Scientist: The target is a rhodanese domain-containing protein from Clostridium: MKEITTLKLKKIIETNPNTYIIDVRDKIHYDAGHIKNSINVPLYELEDFSTELPRDKDIYVICKVGNKSSNAVLMLNELGFENCINVRGGMLSYDGITEKTVR

The starting design is a 67-residue minibinder: DEEDGMTANEKTVRMFYRVKRRLAEAGRASPRFMRFLDYMIYIYRYLNEDEEDEEEEEEEEEEEEEQ

The predicted pose of the binder on its target:
Amino acid sequence: MKEITTLKLKKIIETNPNTYIIDVRDKIHYDAGHIKNSINVPLYELEDFSTELPRDKDIYVICKVGNKSSNAVLMLNELGFENCINVRGGMLSYDGITEKTVR
Amino acid sequence: DEEDGMTANEKTVRMFYRVKRRLAEAGRASPRFMRFLDYMIYIYRYLNEDEEDEEEEEEEEEEEEEQ
């Protein structure tokens, strides 16, 4: 399973603002604070959402601490998405720019 | 998470069953991964894996052990 640290993810985002990130936390937690431009896909939506995933670039998968997202990456790998990368340490460790969902 | 009358955990269990069926139909049913999915189904069906890892699961666990 591919993994990176939150520090490396932050640097990747700084050099490429179009970095593709999915956040598998529940909506209430995503809305309260998430990586700018990340897409909220709660775990129970992930299989249905997988048809929207890009095949031509890396997909970064994050949750709170890295556990739920590692299970998500394992599932996506078995579904044929070899370009998924777990973010170790999750949002708890991420210290880059975050935003809240606007209401 | 109760838009259709199901909890987030129930939706997650249904999703894992869909993944099992999809892999079996595609001829990609690894026995090891099917056991992983069965374990995940057990966790979400009978244990509360939901929102607690999203805030402070590790920190609460650490505090309780120290207390």
């Amino acid at each position: 399973m591919k993994e990176i640290t939150t520090l490396k993810l932050k640097k990747i985002i700084e050099t490429n603002p179009n970095t593709y990130i999915i956040d598998v936390r529940d909506k209430i937690h995503y809305d309260a604070g998430h990586i700018k431009n990340s897409i909220n896909v709660p775990l129970y939506e992930l299989e249905d959402f997988s048809t929207e995933l890009p095949r031509d670039k890396d997909i970064y998968v994050i949750c709170k601490v890295g556990n739920k997202s590692s299970n998500a990456v394992l599932m996506l790998n078995e579904l044929g998405f070899e370009n998924c990368i777990n973010v170790r340490g999750g949002m708890l460790s991420y210290d880059g720019i975050t935003e809240k969902t606007v209401r | 998470d109760e838009e259709d009358g199901m909890t987030a955990n129930e939706k997650t269990v249904r999703m894992f069953y869909r993944v099992k069926r999809r892999l079996a139909e595609a001829g990609r049913a690894s026995p090891r991964f099917m056991r992983f999915l069965d374990y995940m189904i057990y966790i979400y069906r009978y244990l509360n894996e939901d929102e607690e890892d999203e805030e402070e699961e590790e920190e609460e666990e650490e505090e309780e052990e120290e207390q």

What is the site like?

Colleague: The target offers a nonpolar patch of Leu43, Tyr44, Leu74, Met75 and Leu79, alongside acidic Asp26, Glu47, Asp48 and Glu78. The binder's first two helices cover the patch, while its acidic third helix passes target His29 and Lys64. All structures and binding effects here, however plausible, are computed rather than measured.

Scientist: Take the start as the reference, our running best. Binder Ala8 rests on target Tyr44 and Met40 on target Asn71; Glu56 grazes target Lys64, and Glu52 has no steady partner. Do A8L, M40S, E52W and E56Q make it stick better?

Colleague: No, predicted binding is far worse, and the variant cannot be placed reliably. Crowding at position 8 or lost packing at 40 could be responsible, but the four mutations cannot be separated.

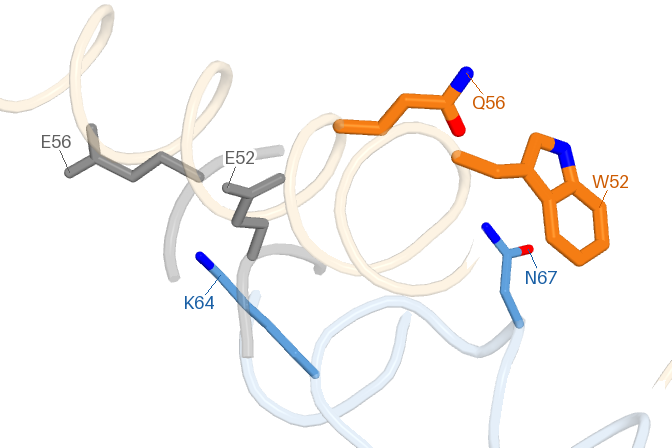
E56Q and E52W laid onto the earlier pose near target Lys64 and Asn67, with old side chains gray, new ones orange and target residues blue. The close-ups each come from a single predicted structure, whose polar contacts are dashed; the discussion ignores those that don't recur across predictions.

Scientist: Binder Leu23 touches target Glu78 and Leu79, and Phe33 covers target Leu74, Met75 and Glu78. Binder Asp53 skims target Lys64, Asn67 and Lys68, while Glu54 meets target His29 near Asp26. Say whether L23N, F33H, D53Q and E54A raise binding.

Colleague: They don't; they are predicted to lower it sharply, leaving no dependable pose. Histidine may replace Phe33 poorly on a nonpolar surface, though that mutation is not isolated.

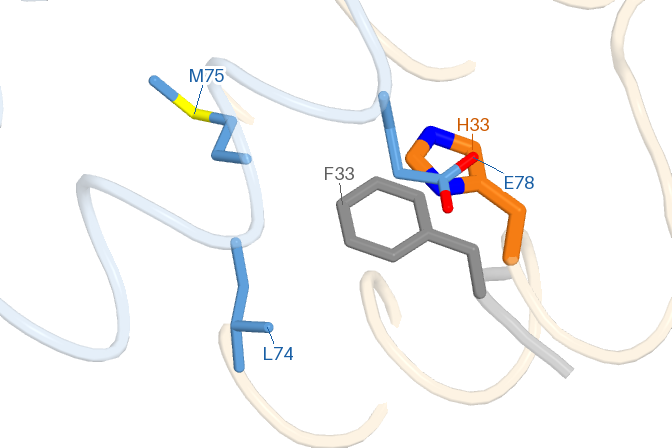
F33H laid onto the earlier pose beside target Leu74, Met75 and Glu78.

Scientist: Suppose E49Y were introduced at a binder loop position with no lasting contact. What would happen?

Colleague: Probably little change in modelled binding. The tyrosine hydrogen-bonds to target Asn67, and binder Glu51 reaches target Asn67 and Lys68, but binder Tyr44 leaves target Leu43. The gains and loss may cancel. The reference stays.

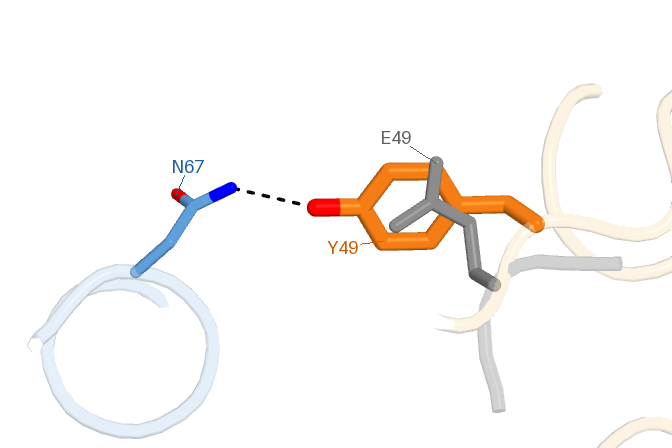
E49Y beside target Asn67.

Scientist: Back to Ala8, in the binder's first helix against target Tyr44. Does A8N make it stick better?

Colleague: Yes, it improves predicted binding. Asparagine keeps that packing and adds a hydrogen bond to target Asp26; binder Glu52 also touches that aspartate. A small hydrogen-bond donor seems to suit this polar rim. This variant becomes the reference.

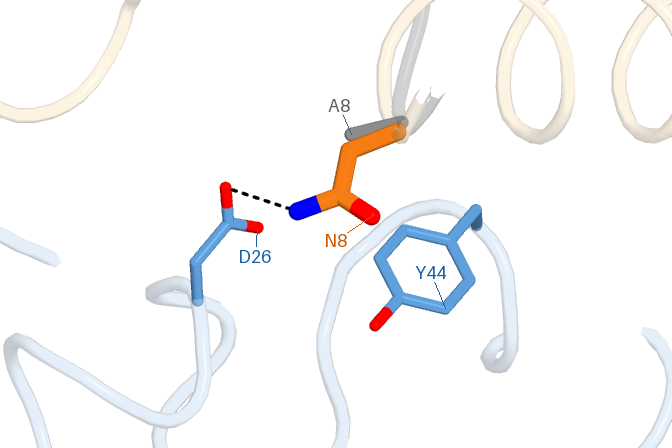
A8N with target Asp26 and Tyr44.

Scientist: Ser30, in a binder loop, only brushes target Glu78. Say whether S30K raises binding.

Colleague: It does, in the prediction. Lysine forms a salt bridge with target Glu78, probably because it has the reach and charge serine lacks. Binder Glu52 loses its contact with target Asp26. The reference now carries A8N and S30K.

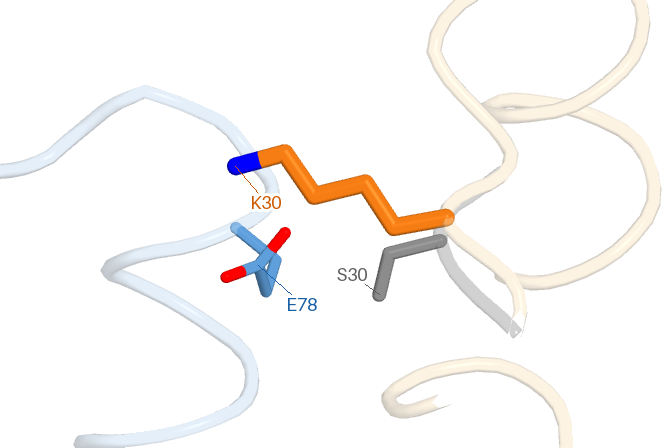
S30K beside target Glu78.

Scientist: Binder Glu51 lies near the like charge of target Asp26. Suppose E51A were introduced.

Colleague: Expect little change in binding. Alanine makes no steady contact, and the binder shifts. Any repulsion removed was perhaps minor, and the mutation is not kept.

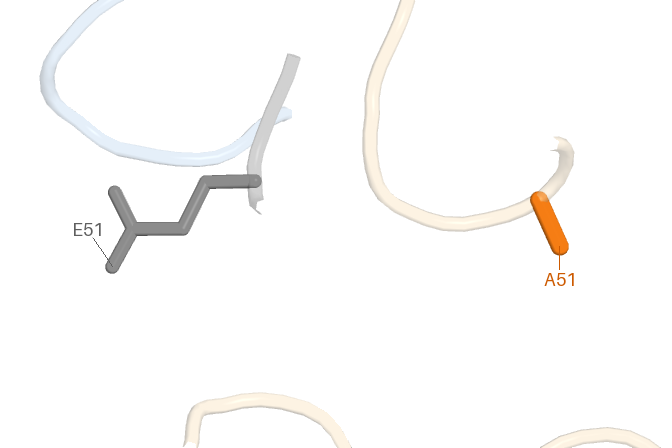
E51A, with the old binder laid onto the new pose and no target residue close enough to draw.

Scientist: Binder Asn8 engages target Asp26 and Tyr44, and Leu23 meets target Glu78 and Leu79. The binder's own Tyr44 lies on target Leu43, while its Glu64 is free. Do N8L, L23H, Y44I and E64V help?

Colleague: No, computed binding is much worse, with no trustworthy placement. Leucine cannot make the Asn8 hydrogen bond, which may contribute, but the other mutations could matter too.

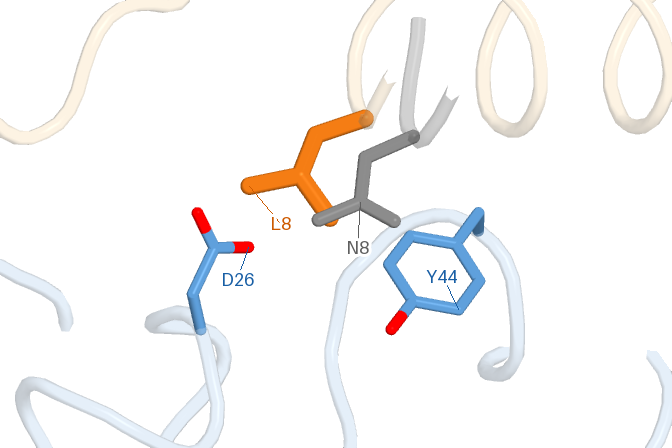
N8L with target Asp26 and Tyr44.

Scientist: In the binder's third helix, Glu51 is near target Asp26, Glu52 hydrogen-bonds to target His29, Glu55 touches target Lys68, and Glu60 skims target Asn67. Say whether E51M, E52W, E55D and E60D raise binding.

Colleague: They don't; predicted binding is flat. None of the new residues holds a contact, the pose moves, and binder Leu23 leaves target Glu78. Those third-helix contacts appear dispensable. The reference stands.

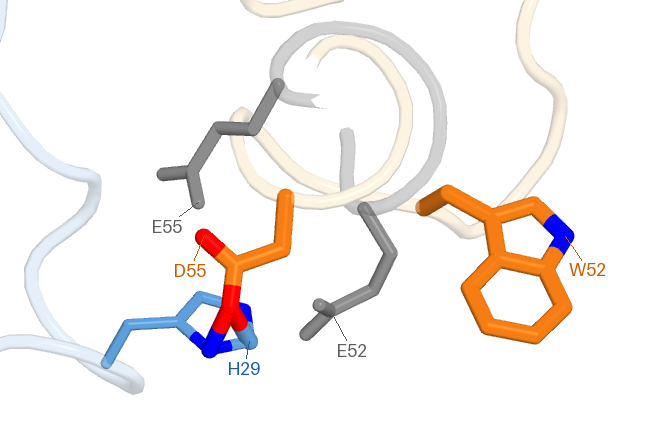
E55D and E52W near target His29, with the old binder laid onto the new pose.

Scientist: Binder loop residue Arg28 hydrogen-bonds to the backbone of target Glu78. What would happen with R28M?

Colleague: Binding is expected to weaken greatly, and no convincing pose emerges. Methionine lacks both arginine's hydrogen-bond donors and its positive charge; either could matter beside this acidic edge.

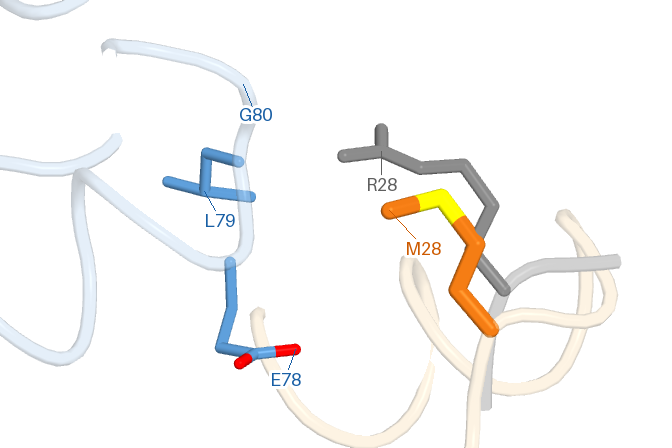
R28M with target Glu78, Leu79 and Gly80.

Scientist: Binder Arg22 forms a salt bridge with target Glu47 and touches target Leu79. Binder Glu52 bonds to target His29, while binder Glu62 and Glu64 lack partners. Do R22M, E52D, E62W and E64V tighten binding?

Colleague: No, they make it far worse in the prediction. Met22 hardly reaches its former partners, Asp52 meets target Lys64, and the other two stay unengaged. In the shifted pose, binder Thr12 gains target Tyr44 and binder Arg28 loses its hydrogen bond. The missing salt bridge is a plausible cause, though not isolated.

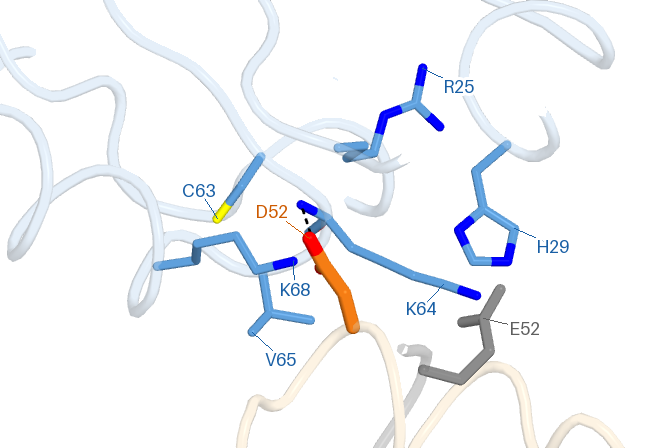
E52D among target Arg25, His29, Lys64, Val65 and Lys68.

Scientist: Phe16, in the binder's first helix, sits against target Met75. Say whether F16G raises binding.

Colleague: It doesn't; modelled binding falls steeply, with no reliable placement. Glycine probably leaves a hole in the nonpolar interface and may also loosen the helix.

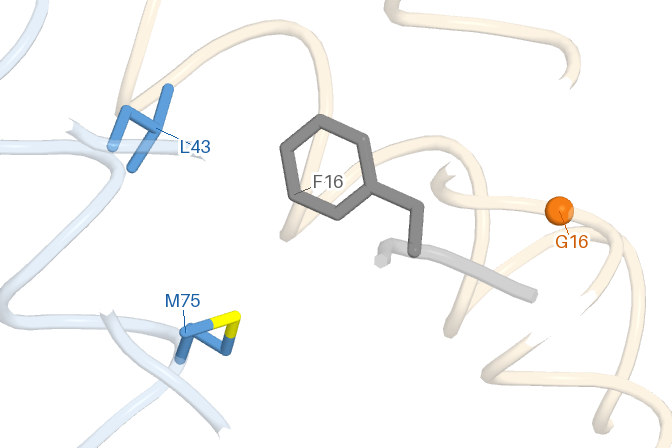
F16G laid onto the earlier pose beside target Leu43 and Met75.

Scientist: Binder Glu60 just grazes target Asn67. Suppose E60A were introduced.

Colleague: Probably little change in computed binding. Alanine has no steady partner; as the pose shifts, binder Asp53 nears target Asp26 and binder Leu23 leaves target Glu78. Glu60 seems to contribute little, and the reference is unchanged.

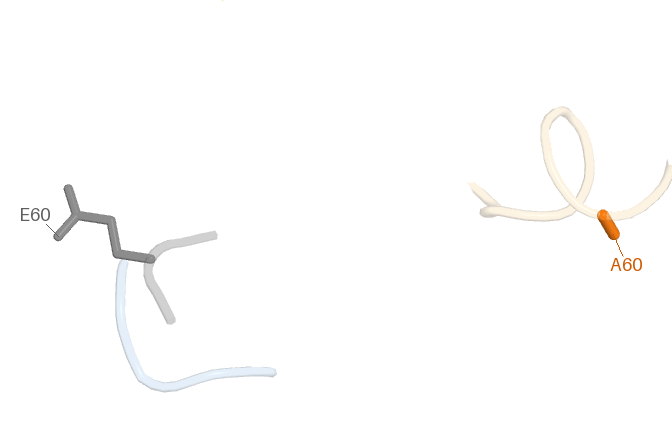
E60A, with the old binder laid onto the new pose and no target residue within drawing range.

Scientist: Binder Lys11 lies on target Tyr44, Met40 on target Asn71, and binder Tyr44 on target Leu43; Glu59 brushes target Asn67. Do K11P, M40R, Y44V and E59M make it stick better?

Colleague: No, predicted binding is far worse and the pose is uncertain. Proline could disrupt the first helix, and the mutations at 40 and 44 could spoil the second helix's packing. Their shares are unknown.

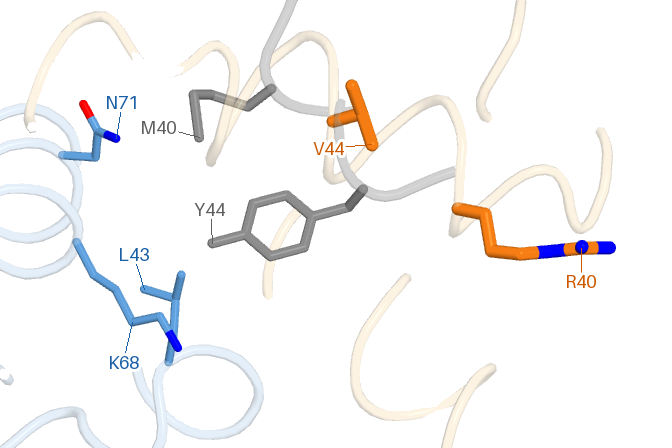
M40R and Y44V laid onto the earlier pose near target Leu43, Lys68 and Asn71.

Scientist: Binder Leu23 contacts target Glu78 and Leu79, whereas binder Glu2, Tyr17 and Glu25 have no lasting contacts. Say whether E2P, Y17E, L23Q and E25A raise binding.

Colleague: They do, by prediction, and all four enter the reference. Gln23 only skims target Leu79, and the other three remain unengaged. The binder resettles, adding packing of Asn8 on target Asp26, Phe16 on target Leu43 and Phe36 on target Met75. Binder Val19 leaves target Met75, Arg22 leaves target Leu79, and Arg28 loses its backbone hydrogen bond, so that bond is apparently not essential in this pose. Better seating of the phenylalanines may explain the gain, but no single mutation can be credited.

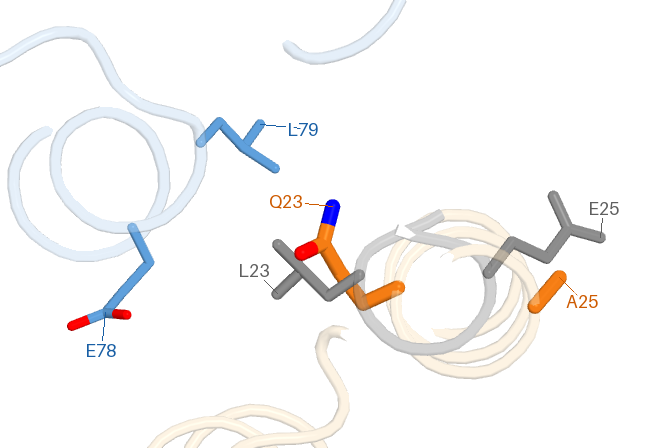
L23Q and E25A with target Glu78 and Leu79.

Scientist: Binder Glu61 has no steady target partner. What would E61L do?

Colleague: Probably very little to predicted binding. Leucine finds no partner either, presumably lying outside the interface, and binder Phe33 loses target Leu74. It is not kept.

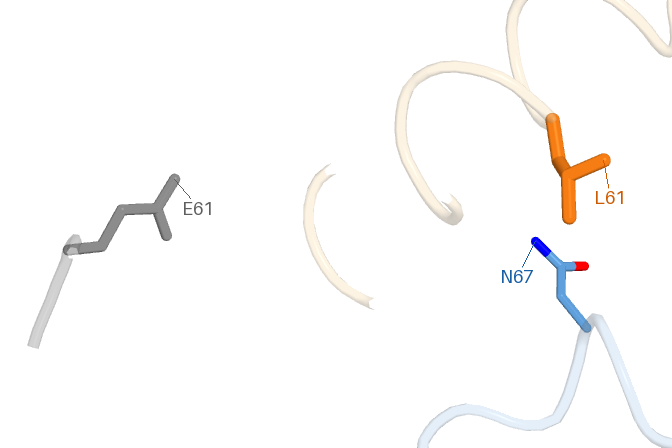
E61L near target Asn67, with the old binder laid onto the new pose.

Scientist: Binder Glu55 now rests on target Lys64. Does E55T help?

Colleague: No, modelled binding stays roughly where it was. Threonine grazes target His29, and binder Glu54 gains a salt bridge with target Lys68, while binder Glu51 loses packing on target Arg25 and its hydrogen bond to the target Asp26 backbone. It looks like an even trade, and the reference holds.

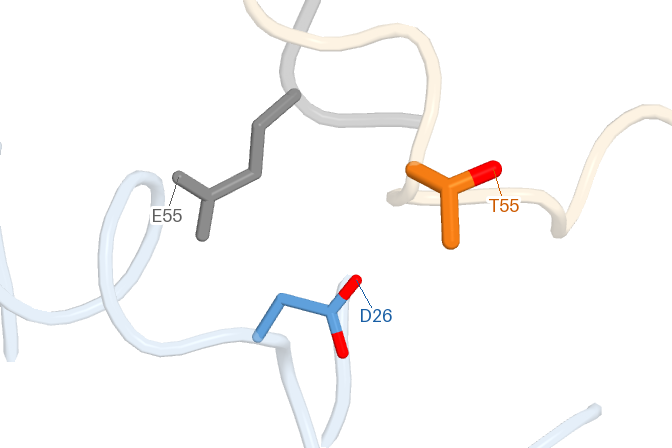
E55T near target Asp26, with the old binder laid onto the new pose.

Scientist: Binder Lys11 touches target Tyr44, Thr12 touches target Leu43, Lys30 now only brushes target Glu78, and binder Glu52 is free. Say whether K11M, T12I, K30Y and E52Y raise binding.

Colleague: They don't; they lower predicted binding. Met11 keeps target Tyr44, Ile12 spans target Leu43 and Tyr44, Tyr30 is unengaged, and Tyr52 meets target His29. The shifted binder pairs Arg22 with target Asp48, Phe33 with target Leu79 and its Tyr44 with target Lys68. However, Phe16 loses target Leu43, Phe33 loses target Leu74 and Glu51 loses target Arg25. Removing two positive charges near an acidic site may hurt, but the contacts do not settle the cause.

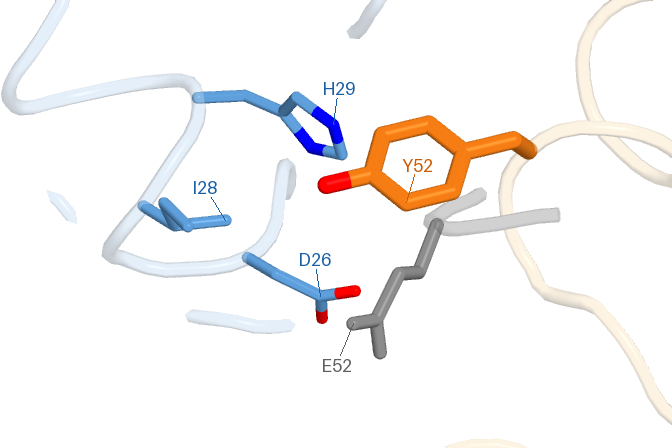
E52Y with target Asp26, Ile28 and His29.

Scientist: Which design is best overall?

Colleague: The one carrying E2P, A8N, Y17E, L23Q, E25A and S30K. It has a confidently modelled interface and is predicted to bind far better than the start: DPEDGMTNNEKTVRMFERVKRRQAAAGRAKPRFMRFLDYMIYIYRYLNEDEEDEEEEEEEEEEEEEQ

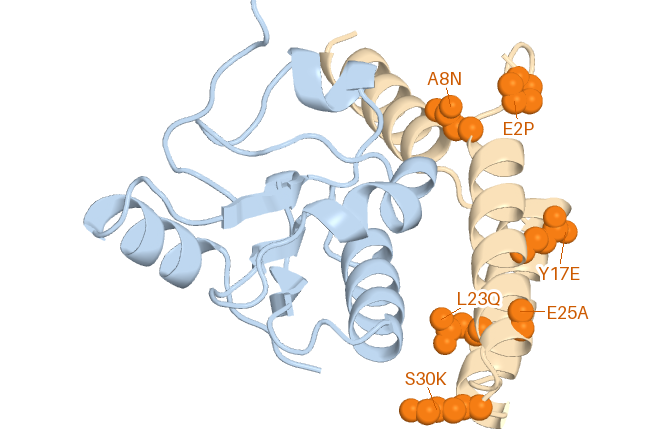
The final complex, with the target pale blue, the binder pale orange and side chains that differ from the start as orange spheres.

Scientist: So what does this target want from a binder?

Colleague: The predictions favor large nonpolar side chains at the center: binder Met15, Phe16, Phe33 and Phe36 over target Leu43, Leu74 and Met75, flanked by binder Met40 and Tyr44. Of these, only Phe16 is mutated alone.

At the acidic rim, they favor hydrogen-bond donors and positive charges: Asn8 for target Asp26, Arg18 for target Glu47 and Asp48, and Arg22 for target Glu47. Single mutations also support binder Arg28 and Lys30 near target Glu78, although their bonds fade in the final pose.

Mutations confined to the acidic third helix offer little. The predictions argue against hollowing out the nonpolar center or stripping the rim's positive charges and, less certainly, against leucine at binder position 8 or proline within the first helix.